The target is the DNA-binding transcriptional regulator RamA from Pantoea coffeiphila.

Target sequence: MDFQQETVDDILPWIDEHIGLPLHIQDVAARSGYSKWYFQRLFRQRMNQTLGSYIRERRLYYASQDLALTELTVLDIALRYGFESQQSFTRLFTRYFKAPPARWRRTQR

Starting nanobody, numbered sequentially along the chain: QVQLVESGGGLVQPGGSLRLSCAASGFTISDYWMGWYRQAPGKQRELVARFLSPRRRGYADSVKGRFTISGDNAKNTVYLQMNSLKPEDTAVYYCNALKLLGEDSPGIEEYWGQGTQVTVSS

Structure prediction before any mutation:
Amino acid sequence: MDFQQETVDDILPWIDEHIGLPLHIQDVAARSGYSKWYFQRLFRQRMNQTLGSYIRERRLYYASQDLALTELTVLDIALRYGFESQQSFTRLFTRYFKAPPARWRRTQR
Amino acid sequence: QVQLVESGGGLVQPGGSLRLSCAASGFTISDYWMGWYRQAPGKQRELVARFLSPRRRGYADSVKGRFTISGDNAKNTVYLQMNSLKPEDTAVYYCNALKLLGEDSPGIEEYWGQGTQVTVSS
């Protein structure tokens, strides 16, 4: 068993639990017990992805589920998941889902 | 070859229960966001339940408290337990697998099963 891989894998559920709250890379690293720099290196090695990119994609995914399952406004959802504006959320969402959030929501109903 | 095969549908009386199964092949279910959709006659397909993480599930308001999504990684299978069924739950139920593609080529990868009929009728 690789201790370093186990540590990263143990953090993933914690990230999911905190995805709709202010979530800084230093908070994630502190949870791991490693320095900020060292944990980010471990994370990239284990996940083949930066920690920041991972959090952004998980937030995007959770936002997509709120679009499909709730009546929250696009703005409310963008703010809930830490996007600074509806415009920035819409841009990222459209790159992945190939449609703006409101249009994509309608395909889920 | 990717394949999702639903089973467990059928005819049931109001208030009854059914358990749907979705057996996946060609990929590992833990690598995807597994979920269930349904489509009633003349209506648009709608998301019913989504497996968000090992500890989090999402449900449509119309099924909260009655439906439960779960998974078995060893059998590579996802389930939908449906309790207290109502006539408005009558639909074809589809298994869905969703994955976000990497930032080098942003997009989604999505697979669908062929569906299983659930009919709730007296």

All structures and binding outcomes described here are computational predictions, not measurements.

Step 1. With S53F and G102Y, the binder is predicted to bind the target far less tightly than the starting design. Originally, S53 in CDR2 grazes target D16, R58 and Y62, and G102 in CDR3 grazes target Y96. The variant has no reliable pose, so either ring may be to blame.

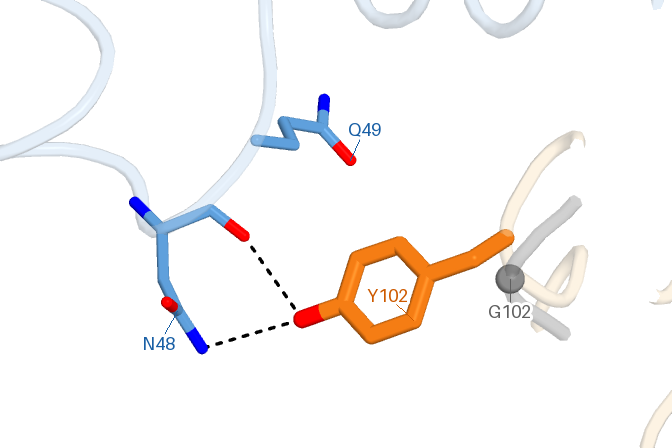
G102Y near target N48 and Q49, with the old side chain in gray, the new one in orange and target residues in blue. Only one of the repeated predictions is pictured each time, with dashes for its possible hydrogen bonds; the discussion ignores those that don't recur across predictions.

Step 2. L100T with G107L renders the binder much less potent in predicted binding. In the starting CDR3, L100 rests against target E57, Y96 and F97, while G107 skims target R95, Y96 and K98. The variant cannot be placed confidently; lost hydrophobic surface at 100 or crowding at 107 could each explain this.

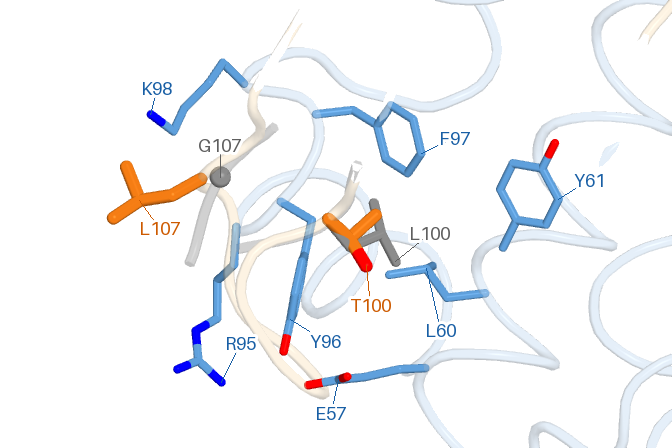
L100T and G107L laid onto the earlier pose, with target E57, Y61, R95, Y96 and F97.

Step 3. The G58F mutant is expected to bind far less avidly than the starting design. Binder G58, in CDR2, makes only marginal contact with target L69, and phenylalanine leaves no dependable pose. The site may lack room for a ring, or the backbone may need glycine's flexibility.

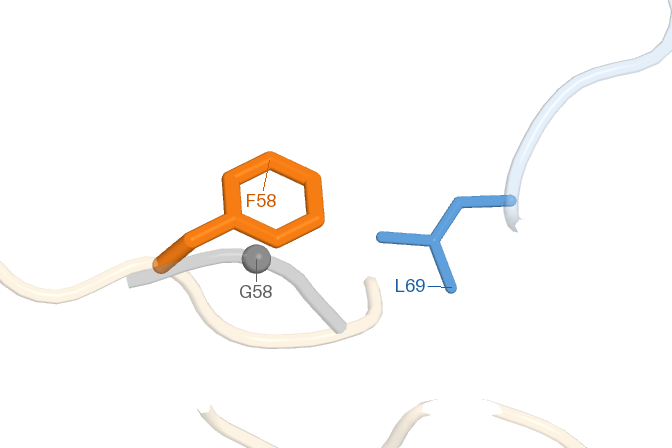
G58F beside target L69.

Step 4. With S53G and L98M, the binder is predicted to bind more tightly, and this variant becomes the current lead. G53 grazes the same residues as serine did. In CDR3, M98 keeps leucine's contact with target Y61 and also reaches target F97, plausibly because its unbranched chain is more adaptable. Elsewhere, binder L52 gains a backbone hydrogen bond to target Y62, P54 meets target D16, and L100 meets target L60. The credit cannot be divided between the substitutions.

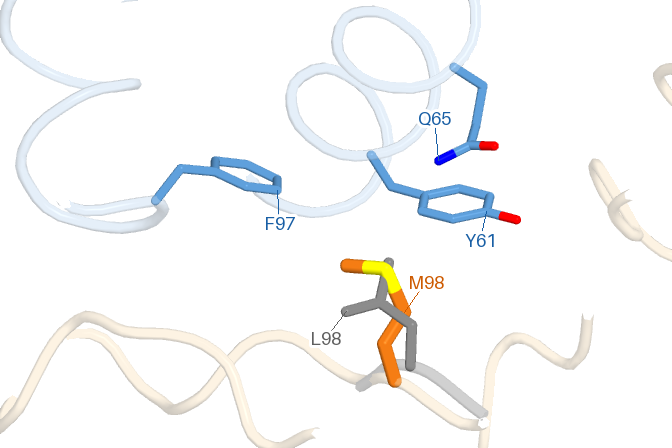
L98M with target Y61, Q65 and F97.

Step 5. W33Y renders the binder more potent in predicted binding and is carried forward into the current lead. In CDR1, tyrosine lies against target R58 and Y61 as tryptophan did, and adds a hydrogen bond to that arginine. Binder L52 switches its backbone hydrogen bond from target Y62 to R58, while binder R56 and L100 gain packing on target Y62 and Y61, respectively. A smaller ring with a polar tip may let the neighboring loops settle better.

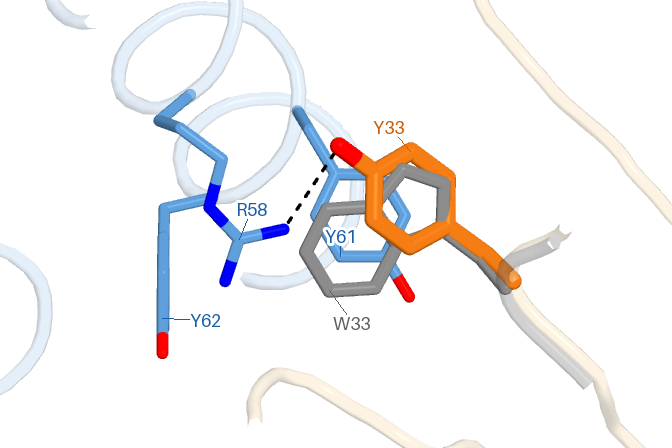
W33Y with target R58, Y61 and Y62.

Step 6. The L100K mutant is expected to bind far less avidly than the current lead. Binder L100 now nestles among target E57, L60, Y61 and Y96, whereas lysine gives no trustworthy pose. Despite the nearby glutamate, this largely hydrophobic patch seems a poor place for a charge.

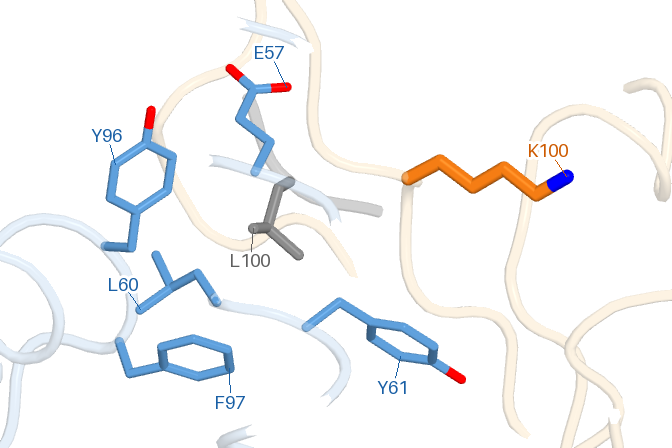
L100K laid onto the earlier pose, with target E57, L60, Y61, Y96 and F97.

Step 7. With G53P and G107A, predicted binding is far less tight. Binder P53 gains a backbone hydrogen bond to target R58, and A107 skims the same residues as glycine. However, framework Q44 loses its hydrogen bonds to the backbone of target R106 and R109, and binder F51 loses its backbone bond to target Y61. Restricting either glycine position may shift the whole binder.

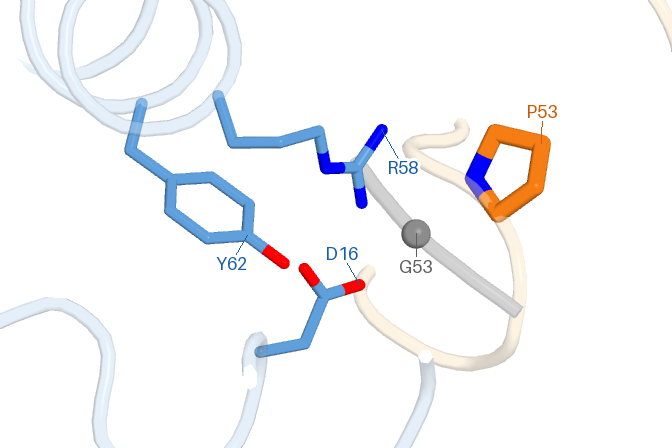
G53P with target D16, R58 and Y62.

Step 8. L52F renders the binder less potent in predicted binding. In CDR2, leucine lies against target Y61, Y62 and Q65. Phenylalanine gives up Y61, reaches target L69 and adds a backbone hydrogen bond to Y62. These gains apparently do not make up for leucine's fit against Y61.

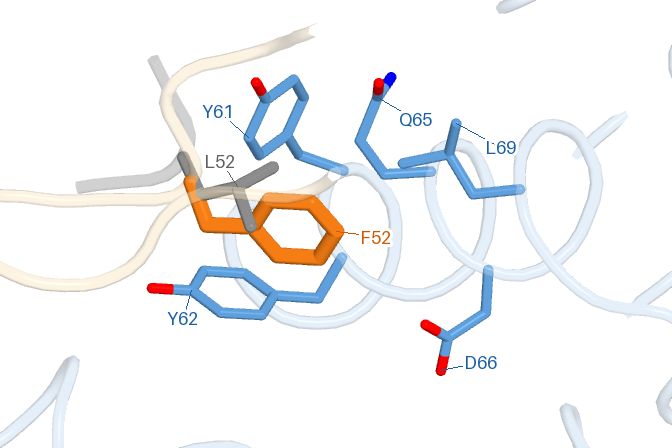
L52F with target Y61, Y62, Q65 and L69.

Step 9. The L52F/P106G mutant is expected to bind far less avidly than the current lead. Binder F52 again trades target Y61 for L69. In CDR3, P106 packs against target R95 and Y96 and makes a backbone hydrogen bond to target K98, whereas glycine only brushes R95. Framework Q44 and E46 also lose their hold near the target's C-terminus. The drop exceeds that of L52F alone, suggesting that P106G is costly in this setting.

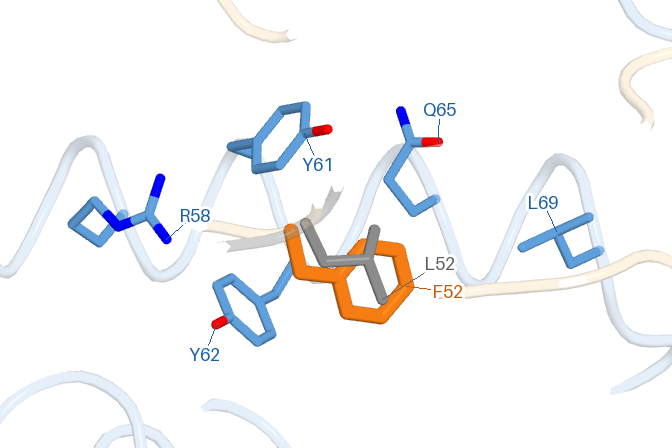
L52F with target R58, Y61, Y62, Q65 and L69.

Step 10. With Y33M and G53S, the binder is predicted to bind about as tightly, and the current lead is retained. Binder M33 keeps target Y61 but loses both packing and hydrogen bonding with target R58; S53 stays peripheral. Binder L52 loses target Y61, while L100 gains a backbone hydrogen bond to it and packs against target F97. These changes may offset each other.

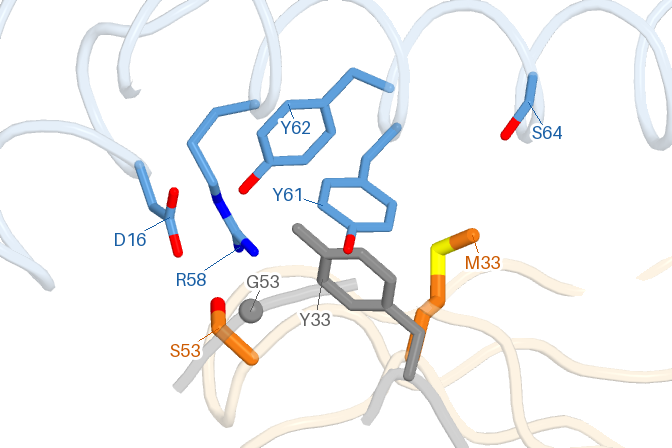
Y33M and G53S with target D16, R58, Y61 and Y62.

Step 11. Y33F with P106G renders the binder much less potent in predicted binding. Binder F33 still lies against target R58 and Y61 but lacks the hydroxyl for a hydrogen bond. G106 only grazes target R95 and K98, and binder L100 loses target Y61. New backbone bonds from binder E103 and G107 to target R95 apparently do not compensate.

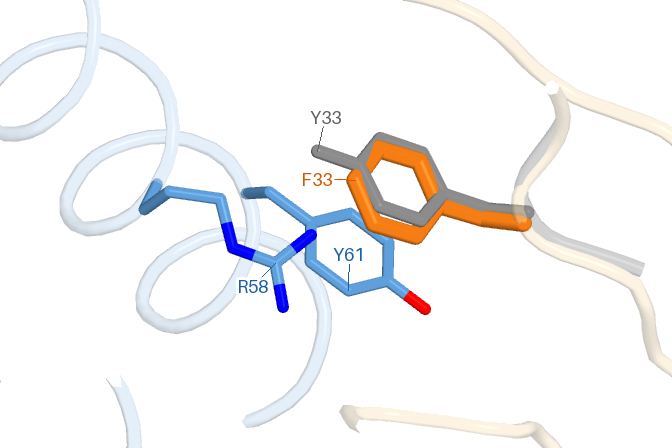
Y33F with target R58 and Y61.

Step 12. The E103S/P106G mutant is expected to bind less avidly than the current lead. In CDR3, E103 forms a salt bridge with target R56 and leans on target S53, whereas the short, neutral serine makes no lasting contact. Binder G106 again gives up proline's packing. The lost charge pair is a plausible cause, although it is not tested alone.

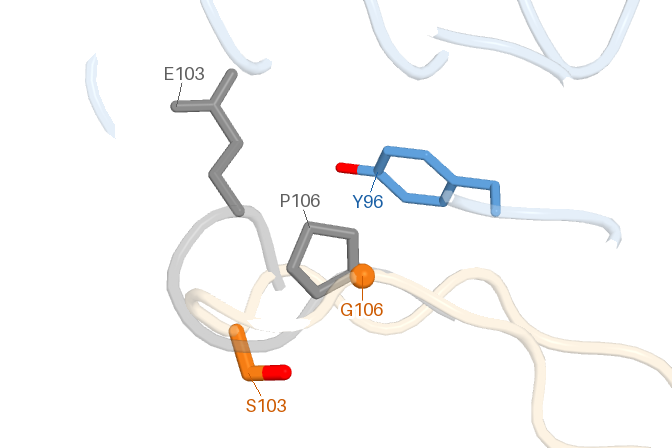
E103S and P106G near target Y96, with the old binder laid onto the new pose.

Step 13. With P54H and G58Y, predicted binding is far less tight. In CDR2, P54 rests on target P13 and D16; histidine instead meets target L12 and hydrogen bonds to D16. Binder Y58 presses against target L69, while framework Y37 loses target Q108 and Q44 loses its bond to target R106. Bulk at 58 may displace the framework, in keeping with G58F, but P54H could contribute.

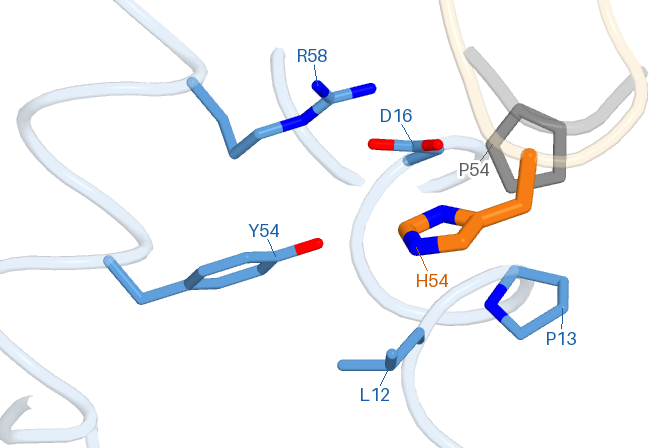
P54H with target L12, P13 and D16.

Step 14. P106G alone renders the binder neither more nor less potent in predicted binding, and the current lead stands. Glycine merely skims target R95, Y96 and K98, and binder L100 loses target Y61, so proline's contacts seem dispensable here. The losses in steps 11 and 12 therefore probably stem from Y33F and E103S, or from their pairing with a more flexible loop. The missing hydrogen bond at 33 is not a full explanation, since M33 also lacks it.

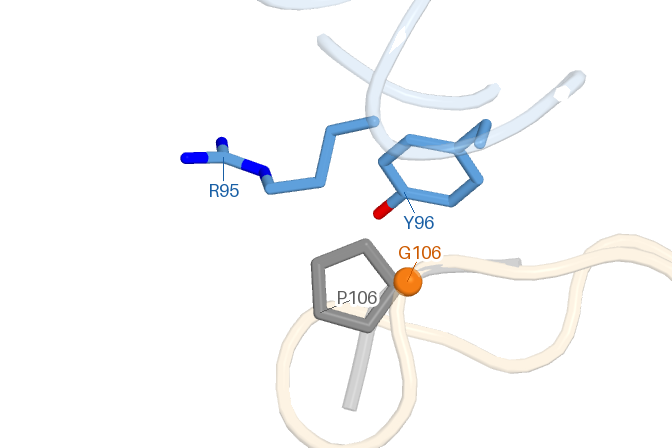
P106G with target R95 and Y96.

Step 15. The L100V mutant is expected to bind less avidly than the current lead. Valine retains target E57, Y61 and Y96 but no longer reaches target L60, and binder P54 loses target D16. The shorter side chain probably underfills the patch.

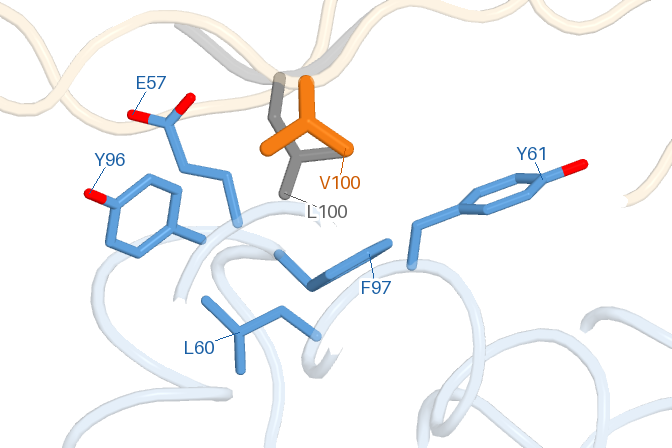
L100V with target E57, L60, Y61, Y96 and F97.

Step 16. With G58N, the binder is predicted to bind less tightly. Asparagine packs against target L69, which glycine only grazes, but binder P54 loses target D16 and L100 loses target Y61. As with the aromatic replacements, a side chain here seems to disturb the fit elsewhere.

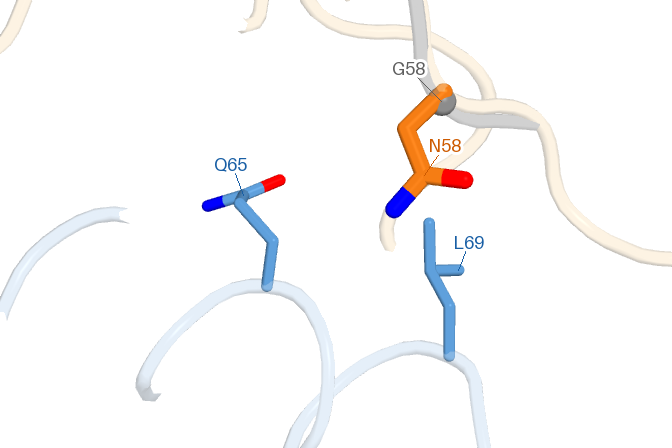
G58N with target Q65 and L69.

Step 17. L100Q with I108P renders the binder much less potent in predicted binding. In the current lead's CDR3, I108 packs against target F97 and shares a backbone hydrogen bond with target Y96. The variant yields no credible pose. Proline cannot donate a backbone hydrogen bond, and glutamine brings polarity into leucine's hydrophobic site, so either could be responsible.

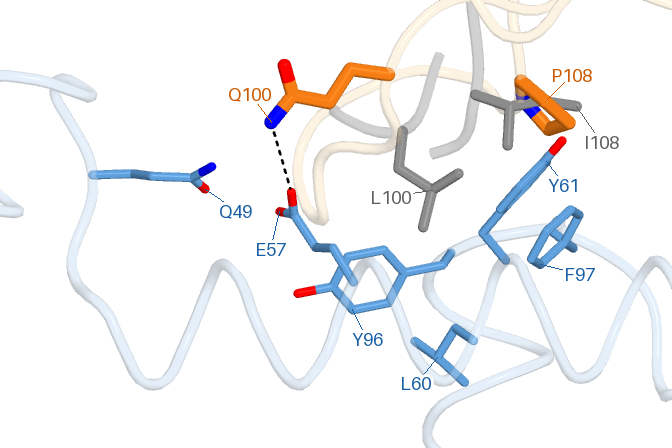
L100Q and I108P with target E57, L60, Y61, Y96 and F97.

Step 18. The L52F/L100I mutant is expected to bind less avidly than the current lead. Binder F52 once more exchanges target Y61 for L69, while I100 keeps leucine's contacts with target E57, L60, Y61 and Y96. The outcome resembles L52F alone, so isoleucine may be tolerated, but it offers no rescue.

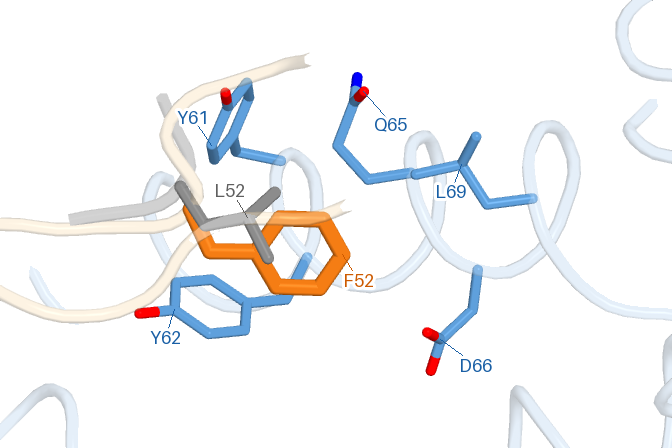
L52F with target Y61, Y62, Q65 and L69.

Step 19. With Y33M and M98L, predicted binding is less tight. Binder M33 loses target R58 and lies against target Y61 and Q65. L98 only brushes Y61, where methionine packed, and binder L52 loses that tyrosine too. Because Y33M was tolerated alongside G53S, the result hints that M98 matters, without isolating it.

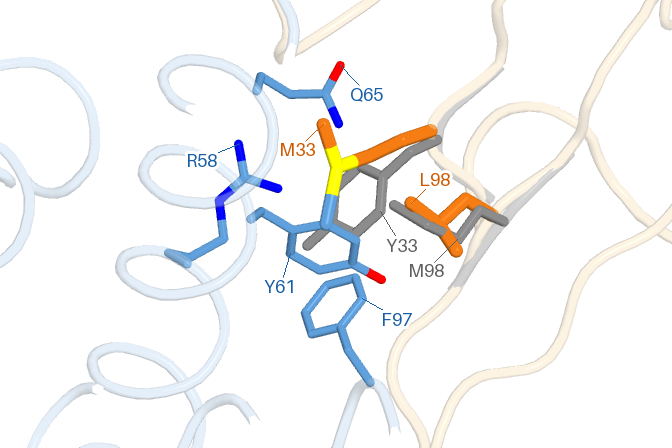
Y33M and M98L with target R58, Y61, Q65 and F97.

The best design overall comes from step 5 and carries W33Y, S53G and L98M. It is predicted to bind far better than the starting nanobody, with moderate confidence in the modelled interface.

Final sequence: QVQLVESGGGLVQPGGSLRLSCAASGFTISDYYMGWYRQAPGKQRELVARFLGPRRRGYADSVKGRFTISGDNAKNTVYLQMNSLKPEDTAVYYCNAMKLLGEDSPGIEEYWGQGTQVTVSS

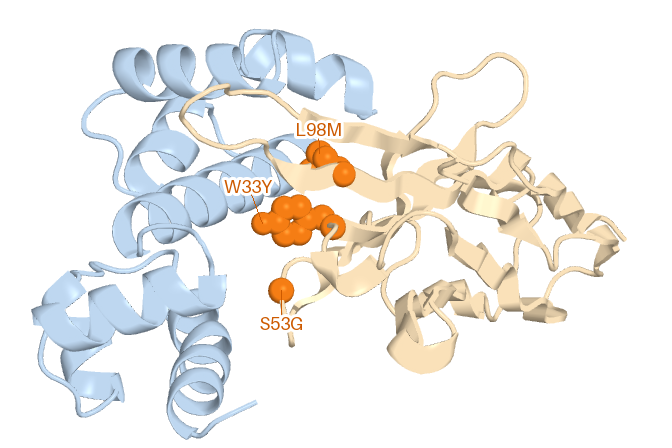
The whole final complex, with the target in pale blue, the binder in pale orange and side chains that differ from the start as orange spheres.

The predictions favor a binder that surrounds the helical residue Y61 of the target with well-fitted, largely hydrophobic side chains. Tyrosine at binder position 33 also hydrogen bonds to target R58, leucine is preferred to phenylalanine at 52, and methionine is tentatively preferred at 98. Position 100 calls for a hydrophobe of leucine's size, long enough to reach target L60.

Around this core, the favored design keeps a glutamate at 103 against target R56, and I108 against target Y96 and F97. Binder R55 pairs with target E17, and framework Y37, Q44, E46 and L47 hold the target's C-terminal end, although none of these is itself substituted.

The predictions disfavor short, polar or charged residues at binder position 100 and every replacement tried for G58. Glycine or serine at 53 and glycine at 107 are the safer choices, though the evidence comes from paired substitutions. Binder P106 can give way to glycine alone, but every pairing of that change lowers predicted binding. A new local contact tends not to help when it costs packing on target Y61 or the framework's hold.